# Fitting a nanobody to a LysR-type domain

The starting design is a 116-residue nanobody that lies across the helices of an HTH LysR-type domain-containing protein from Klebsiella pneumoniae.

Target sequence: MSPFSRFAHYFIAVARCGSLRRAAEQLHISASAINRQILQAEEAFGTPLFERLPEGLRMTTAGELLYDNLLRWQRSFARRGRNSMSCRG

Starting nanobody: EVQLVESGGGLVQAGGSLRLFCAASGFTLDDYMDAWLRQAPGKRREWVALINDDGYAKYADSVKDRFTISRDNAKNTVSLQMNSLKPEDTAIYFCARIESFTKVLWGQGTQVTVSS

All structures and binding changes here come from computation, not measurement. Numbering runs sequentially along each chain, without an antibody scheme.

The nanobody's CDR1 loop meets the target's N-terminus, Trp73 and Arg80. CDR2 follows the target helix bearing Leu65, Asp68, Asn69 and Arg72. CDR3 and the framework's Trp47 and Trp106 cover a hydrophobic patch around target Phe45. Each round makes swaps in the incumbent, the best nanobody so far.

## CDR3 and CDR1

What happens with S100G, F101L and V104I together? Ser100 grazes the target, Phe101 rests on target Phe7, Gln37 and Ala41, and Val104 on target Ala44 and Phe45. Predicted binding is sharply reduced. No reliable pose emerges, so the cause cannot be traced.

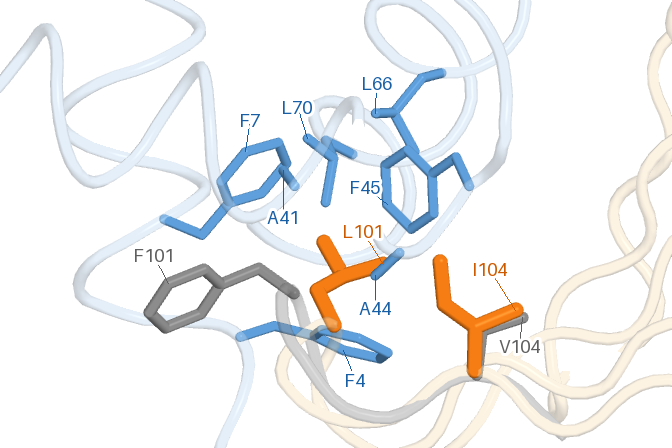
F101L and V104I, laid onto the earlier pose near target Phe7, Ala44 and Phe45, with old side chains gray, new ones orange and target residues blue. Only one of the repeated predictions is pictured each time, with dashes for its possible hydrogen bonds; some don't hold up in repeat predictions, and the text doesn't count them.

Does Y32H matter, given that Tyr32 only brushes target Phe4? The variant scores below the incumbent. His32 finds no stable contact, and the binder's Asp30 and Asp31 lose some of theirs, suggesting that tyrosine helps shape CDR1.

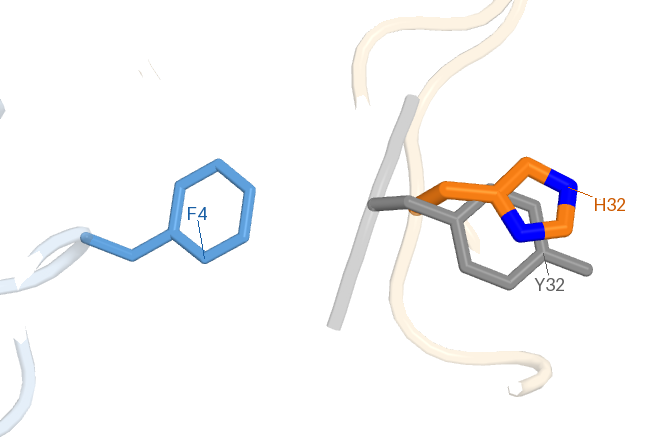
Y32H beside target Phe4.

## The polar contacts of CDR2 and CDR1

How does L50T fare? Leu50 lies against target Leu65, Leu66 and Asn69, with a backbone hydrogen bond to the last. The swap is predicted to diminish binding. Thr50 hydrogen-bonds to Asn69 but leaves both leucines, probably being too short and polar to cover them.

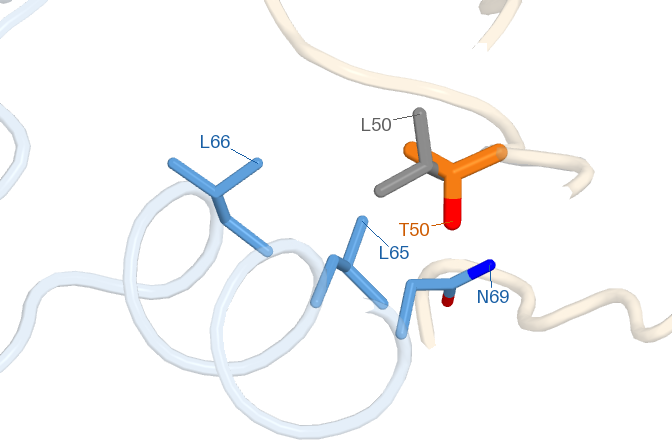
L50T with target Leu65, Leu66 and Asn69.

What about D31G? Asp31 hydrogen-bonds to target Ser2 and Trp73, touches Phe4 and forms a salt bridge with Arg80. By the model, this variant is less likely to bind. Gly31 merely skims Trp73, and losing the carboxylate's polar contacts is the likely cost.

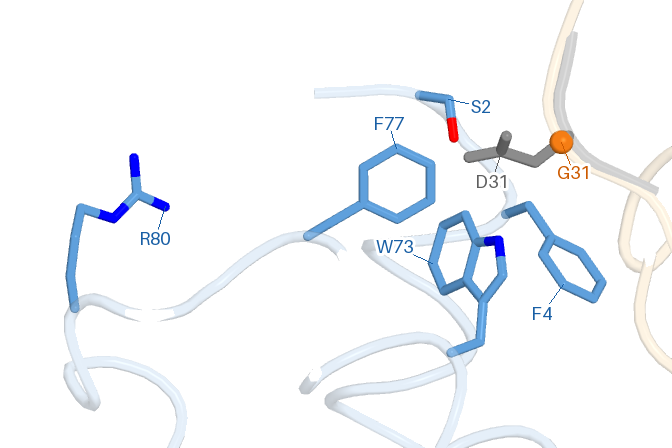
D31G among target Ser2, Phe4, Trp73 and Arg80.

What does D54T do where Asp54 forms a salt bridge with target Arg72? Predicted binding is reduced. Thr54 makes no lasting contact, presumably because a neutral side chain offers arginine little attraction.

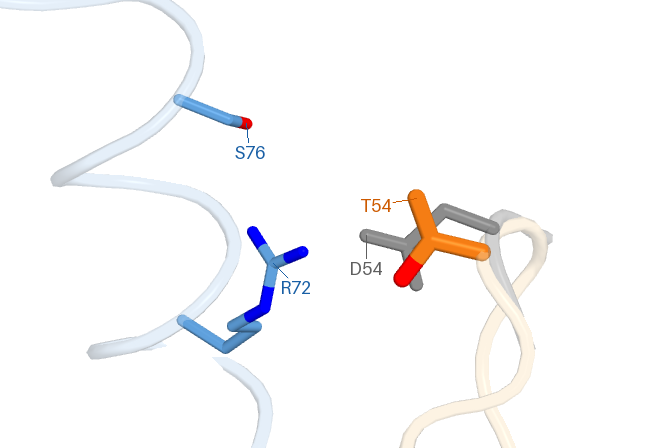
D54T near target Arg72 and Ser76.

How does Y32L change things at the tyrosine that brushes target Phe4? It scores below the incumbent. Leu32 packs against target Phe4 and Trp73, yet the binder's Asp30 and Asp31 lose the same contacts as with histidine. Extra packing apparently does not repay a disturbed loop.

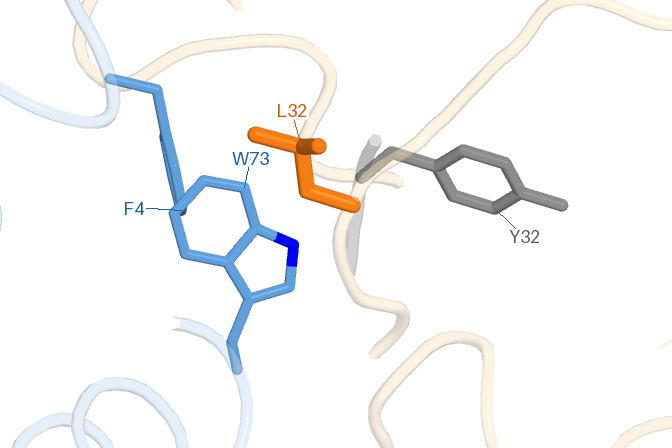
Y32L with target Phe4 and Trp73.

And L50D, at the leucine covering target Leu65, Leu66 and Asn69? It is predicted to be severely damaging. Asp50 keeps only Asn69. A charge beside hydrophobic side chains is costly to strip of water, which may explain why aspartate fares worse than threonine.

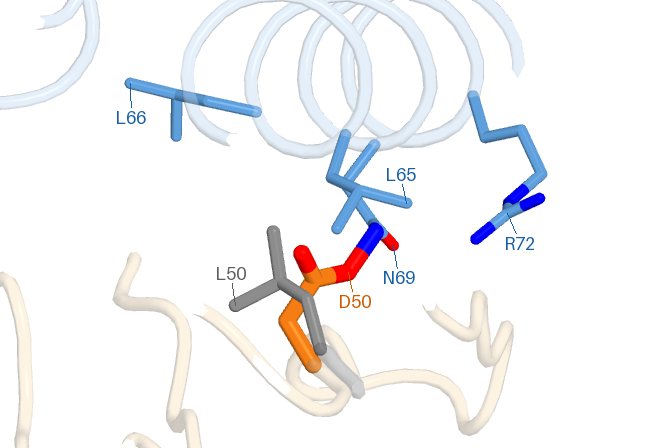
L50D near target Leu65, Leu66, Asn69 and Arg72.

## Across the three loops

What comes of combining Y56F, Y59T and F101I? Tyr56 lies on target Asp68, Asn69 and Arg72, Tyr59 grazes target Leu65, and Phe101 meets target Phe7, Gln37 and Ala41. The trio is predicted to boost binding and becomes the incumbent.

Each new residue keeps its predecessor's partners. The binder's Met33 gains target Leu66 and Trp73, while its Asp31 loses several contacts, including the salt bridge. The fit may be subtly better, but no single swap can take the credit.

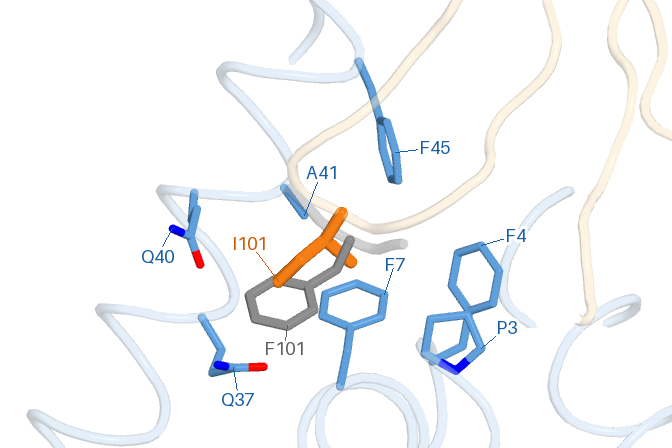
F101I near target Phe7, Gln37 and Ala41.

Next, what of D31W, I51H and F56R? Asp31 now touches target Ser2 and Trp73, Ile51 grazes target Asn69, and Phe56 covers target Asp68, Asn69 and Arg72. The variant scores far below the incumbent and has no trustworthy pose. Bulk at 31 or a positive charge beside Arg72 could contribute, though neither is tested alone.

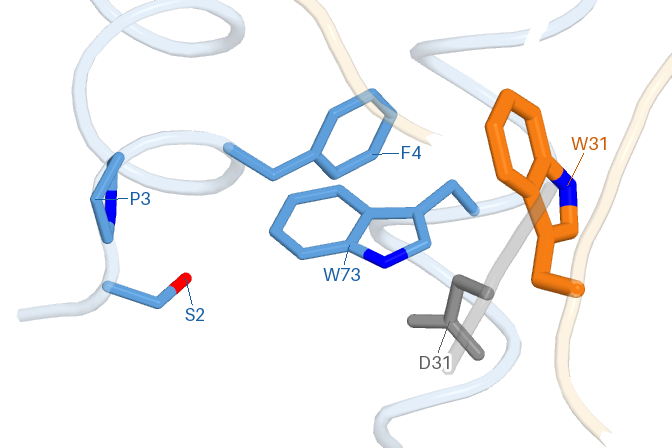
D31W near target Ser2, Pro3, Phe4 and Trp73.

How do N52Y, K58R and V104I work together? Asn52 hydrogen-bonds to the backbone of target Asn69 and touches Trp73, Lys58 pairs with target Asp68, and Val104 meets target Ala44 and Phe45. Predicted binding is greatly reduced, again without a dependable pose. Tyrosine may crowd asparagine's site, but the swaps cannot be separated here.

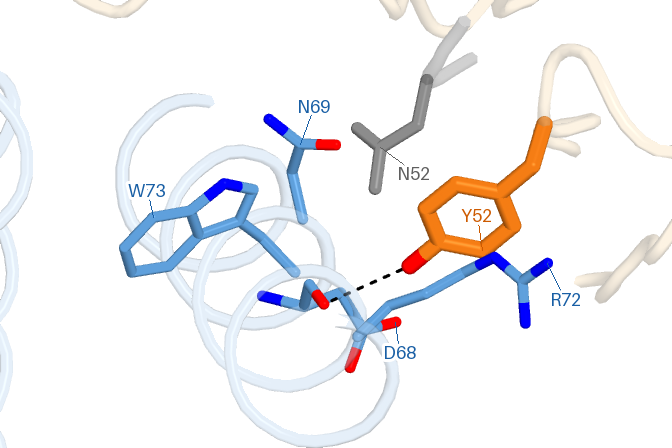
N52Y near target Asp68, Asn69, Arg72 and Trp73.

What follows from Y32Q, N52Q and T102H? Tyr32 skims target Phe4 and Trp73, Asn52 engages target Asn69 and Trp73, and Thr102 skims target Gln40 and Ala44. The model finds binding much less likely. Gln52 keeps its partners and His102 reaches Gln40, but Gln32 has no stable contact. Neighbouring CDR1 residues lose contacts too, consistent with tyrosine supporting that loop.

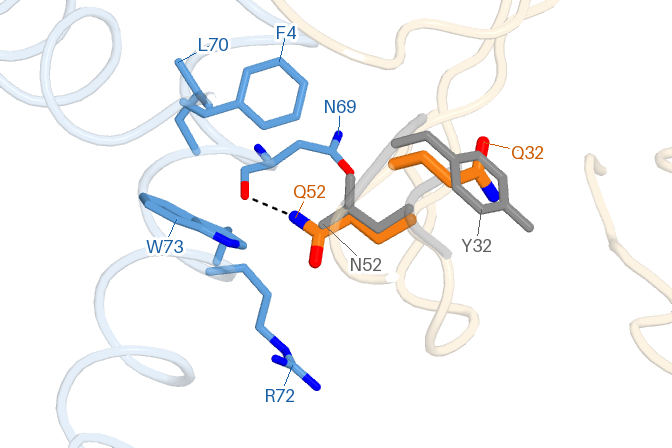
N52Q and Y32Q near target Phe4, Asn69 and Trp73.

Where do Y32V, D54S and K58P lead? Tyr32 lightly touches the target, while Asp54 and Lys58 pair with target Arg72 and Asp68. The set is predicted to be highly damaging. Val32 grazes Trp73, Ser54 loses contact, and Pro58 settles against target Leu65 and Asn69. Removing both salt bridges is a plausible cause.

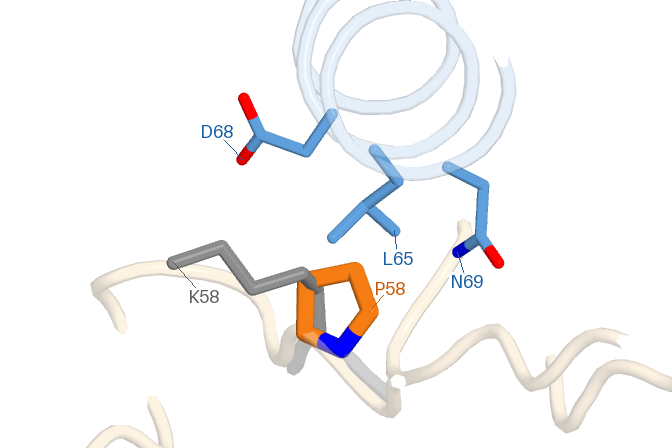
K58P with target Leu65, Asp68 and Asn69.

## CDR2 and its neighbours

How much does I51D matter, when Ile51 hardly reaches target Asn69? The variant scores far below the incumbent. Asp51 has no steady partner, and the binder's Asn52 loses its bond to the Asn69 backbone. This position usually faces a nanobody's core, so a charge probably unsettles CDR2.

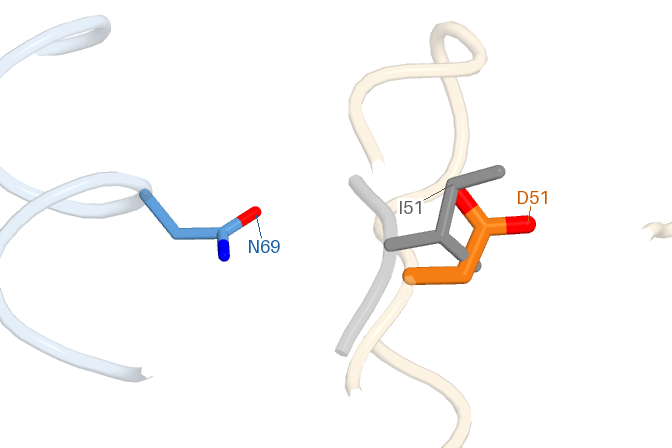
I51D beside target Asn69.

What is the effect of D30N, M33L and S100D? Asp30 touches target Pro3, Met33 spans target Phe4, Leu66 and Trp73, and Ser100 grazes target Pro3, Phe4 and Phe45. Predicted binding is strongly reduced. Asp100 packs on Pro3 and Asn30 leaves it, while Leu33 meets Phe4 and Asn69 only. Methionine's flexible reach may be missed.

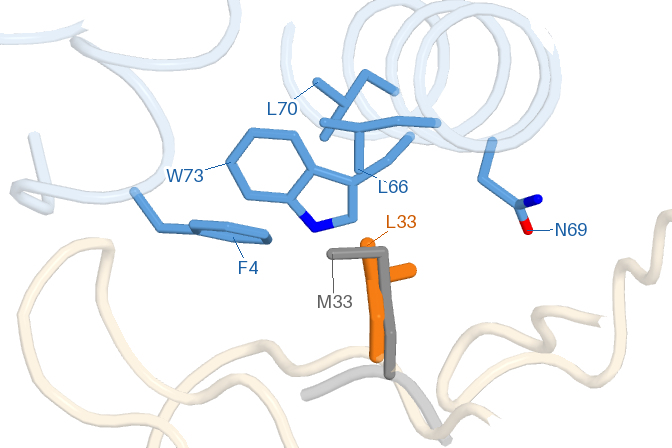
M33L among target Phe4, Leu66, Asn69 and Trp73.

How about D53M, F56Y and I98Y? Asp53 brushes target Trp73, Phe56 covers target Asp68, Asn69 and Arg72, and Ile98 touches target Phe4 and Phe45. Together they are predicted to diminish binding greatly. Met53 and Tyr56 lack stable contacts, and Tyr98 keeps only Phe45. Tyrosine fitted at 56 in the starting design, so the other swaps may be shifting the pose.

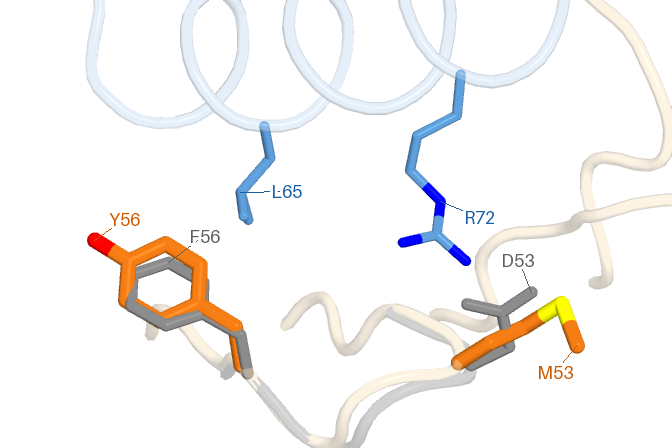
F56Y and D53M near target Leu65 and Arg72, with the old binder laid onto the new pose.

What does F56L alone do to the contact with target Asp68, Asn69 and Arg72? By the model, binding becomes far less likely. Leu56 holds none of these partners. A flat ring probably covers their side chains in a way that branched leucine cannot.

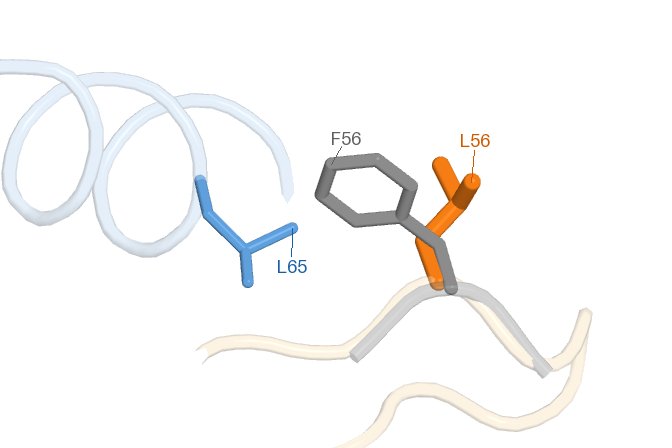
F56L near target Leu65, with the old binder laid onto the new pose.

What happens under M33S, D53Y and I98T? Met33 and Ile98 flank target Phe4, also reaching Trp73 and Phe45 respectively, while Asp53 brushes Trp73. The variant scores far below the incumbent, with no credible pose. Small polar replacements at 33 and 98 may leave the hydrophobic patch poorly covered.

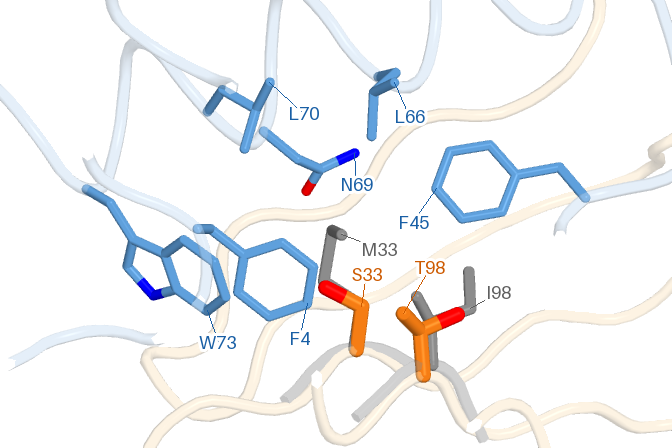
M33S and I98T, laid onto the earlier pose near target Phe4, Phe45 and Trp73.

How do Y32L, D54G and F56Y fare? Tyr32 skims target Phe4 and Trp73, Asp54 pairs with target Arg72, and Phe56 covers target Asp68, Asn69 and Arg72. Predicted binding is much reduced. Leu32 packs on Phe4 and Tyr56 keeps the ring's partners, but Gly54 loses the salt bridge. This fits the earlier single swaps at 32 and 54.

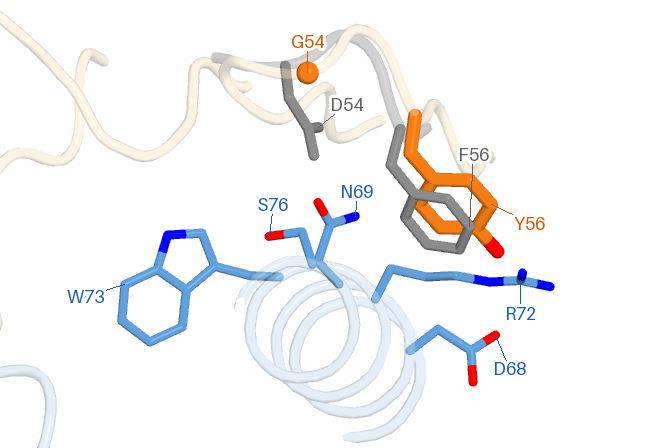
F56Y and D54G near target Asp68, Asn69 and Arg72.

What does K58R do by itself, where Lys58 forms a salt bridge with target Asp68? It is predicted to be advantageous and is carried forward. Arg58 keeps the bridge, and its broad guanidinium group may suit the carboxylate better. The binder's Asp31 also regains its bonds to target Trp73 and Arg80 while releasing Ser2. The earlier loss with K58R therefore probably involved its companion swaps.

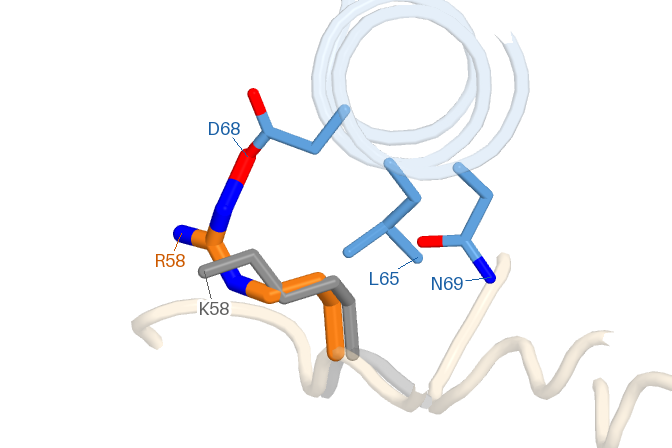
K58R with target Leu65, Asp68 and Asn69.

## The whole interface

The best design carries Y56F, K58R, Y59T and F101I. It scores far above the starting nanobody, and its predicted interface is confident.

Final nanobody: EVQLVESGGGLVQAGGSLRLFCAASGFTLDDYMDAWLRQAPGKRREWVALINDDGFARTADSVKDRFTISRDNAKNTVSLQMNSLKPEDTAIYFCARIESITKVLWGQGTQVTVSS

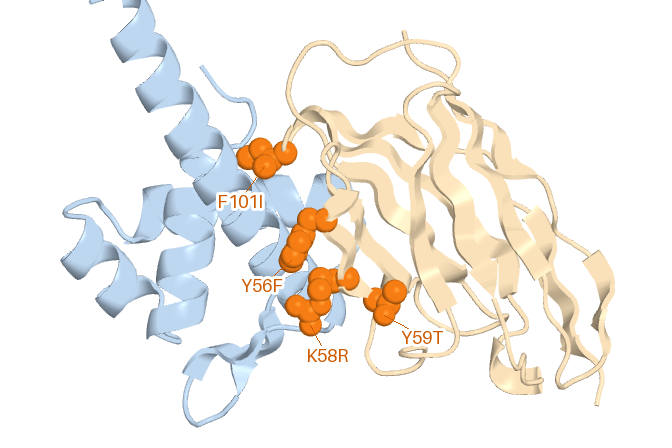
The final complex, with the target pale blue, the binder pale orange and the changed side chains as orange spheres.

Along the target's Leu65 to Arg72 stretch, the predictions favor hydrophobic Leu50, hydrogen-bonding Asn52 and an aromatic ring at binder position 56. They also favor complementary charges: Arg58 against target Asp68, Asp54 against target Arg72, and Asp31 near target Trp73 and Arg80.

The target's hydrophobic surface around Phe4, Phe7 and Phe45 is covered by the binder's Trp47, Ile98, Ile101, Val104 and Trp106, with Met33 nearby on target Leu70. None of these is tested singly, so their individual worth is less certain. The binder's Asp61 also sits close to target Glu64, a like-charge pairing left unexplored.

The predictions argue against polar residues at binder position 50, leucine at 56, and removing the acid at 31 or 54. They also favor keeping Tyr32 and Ile51, which hardly touch the target but appear to hold the contacting loops in place.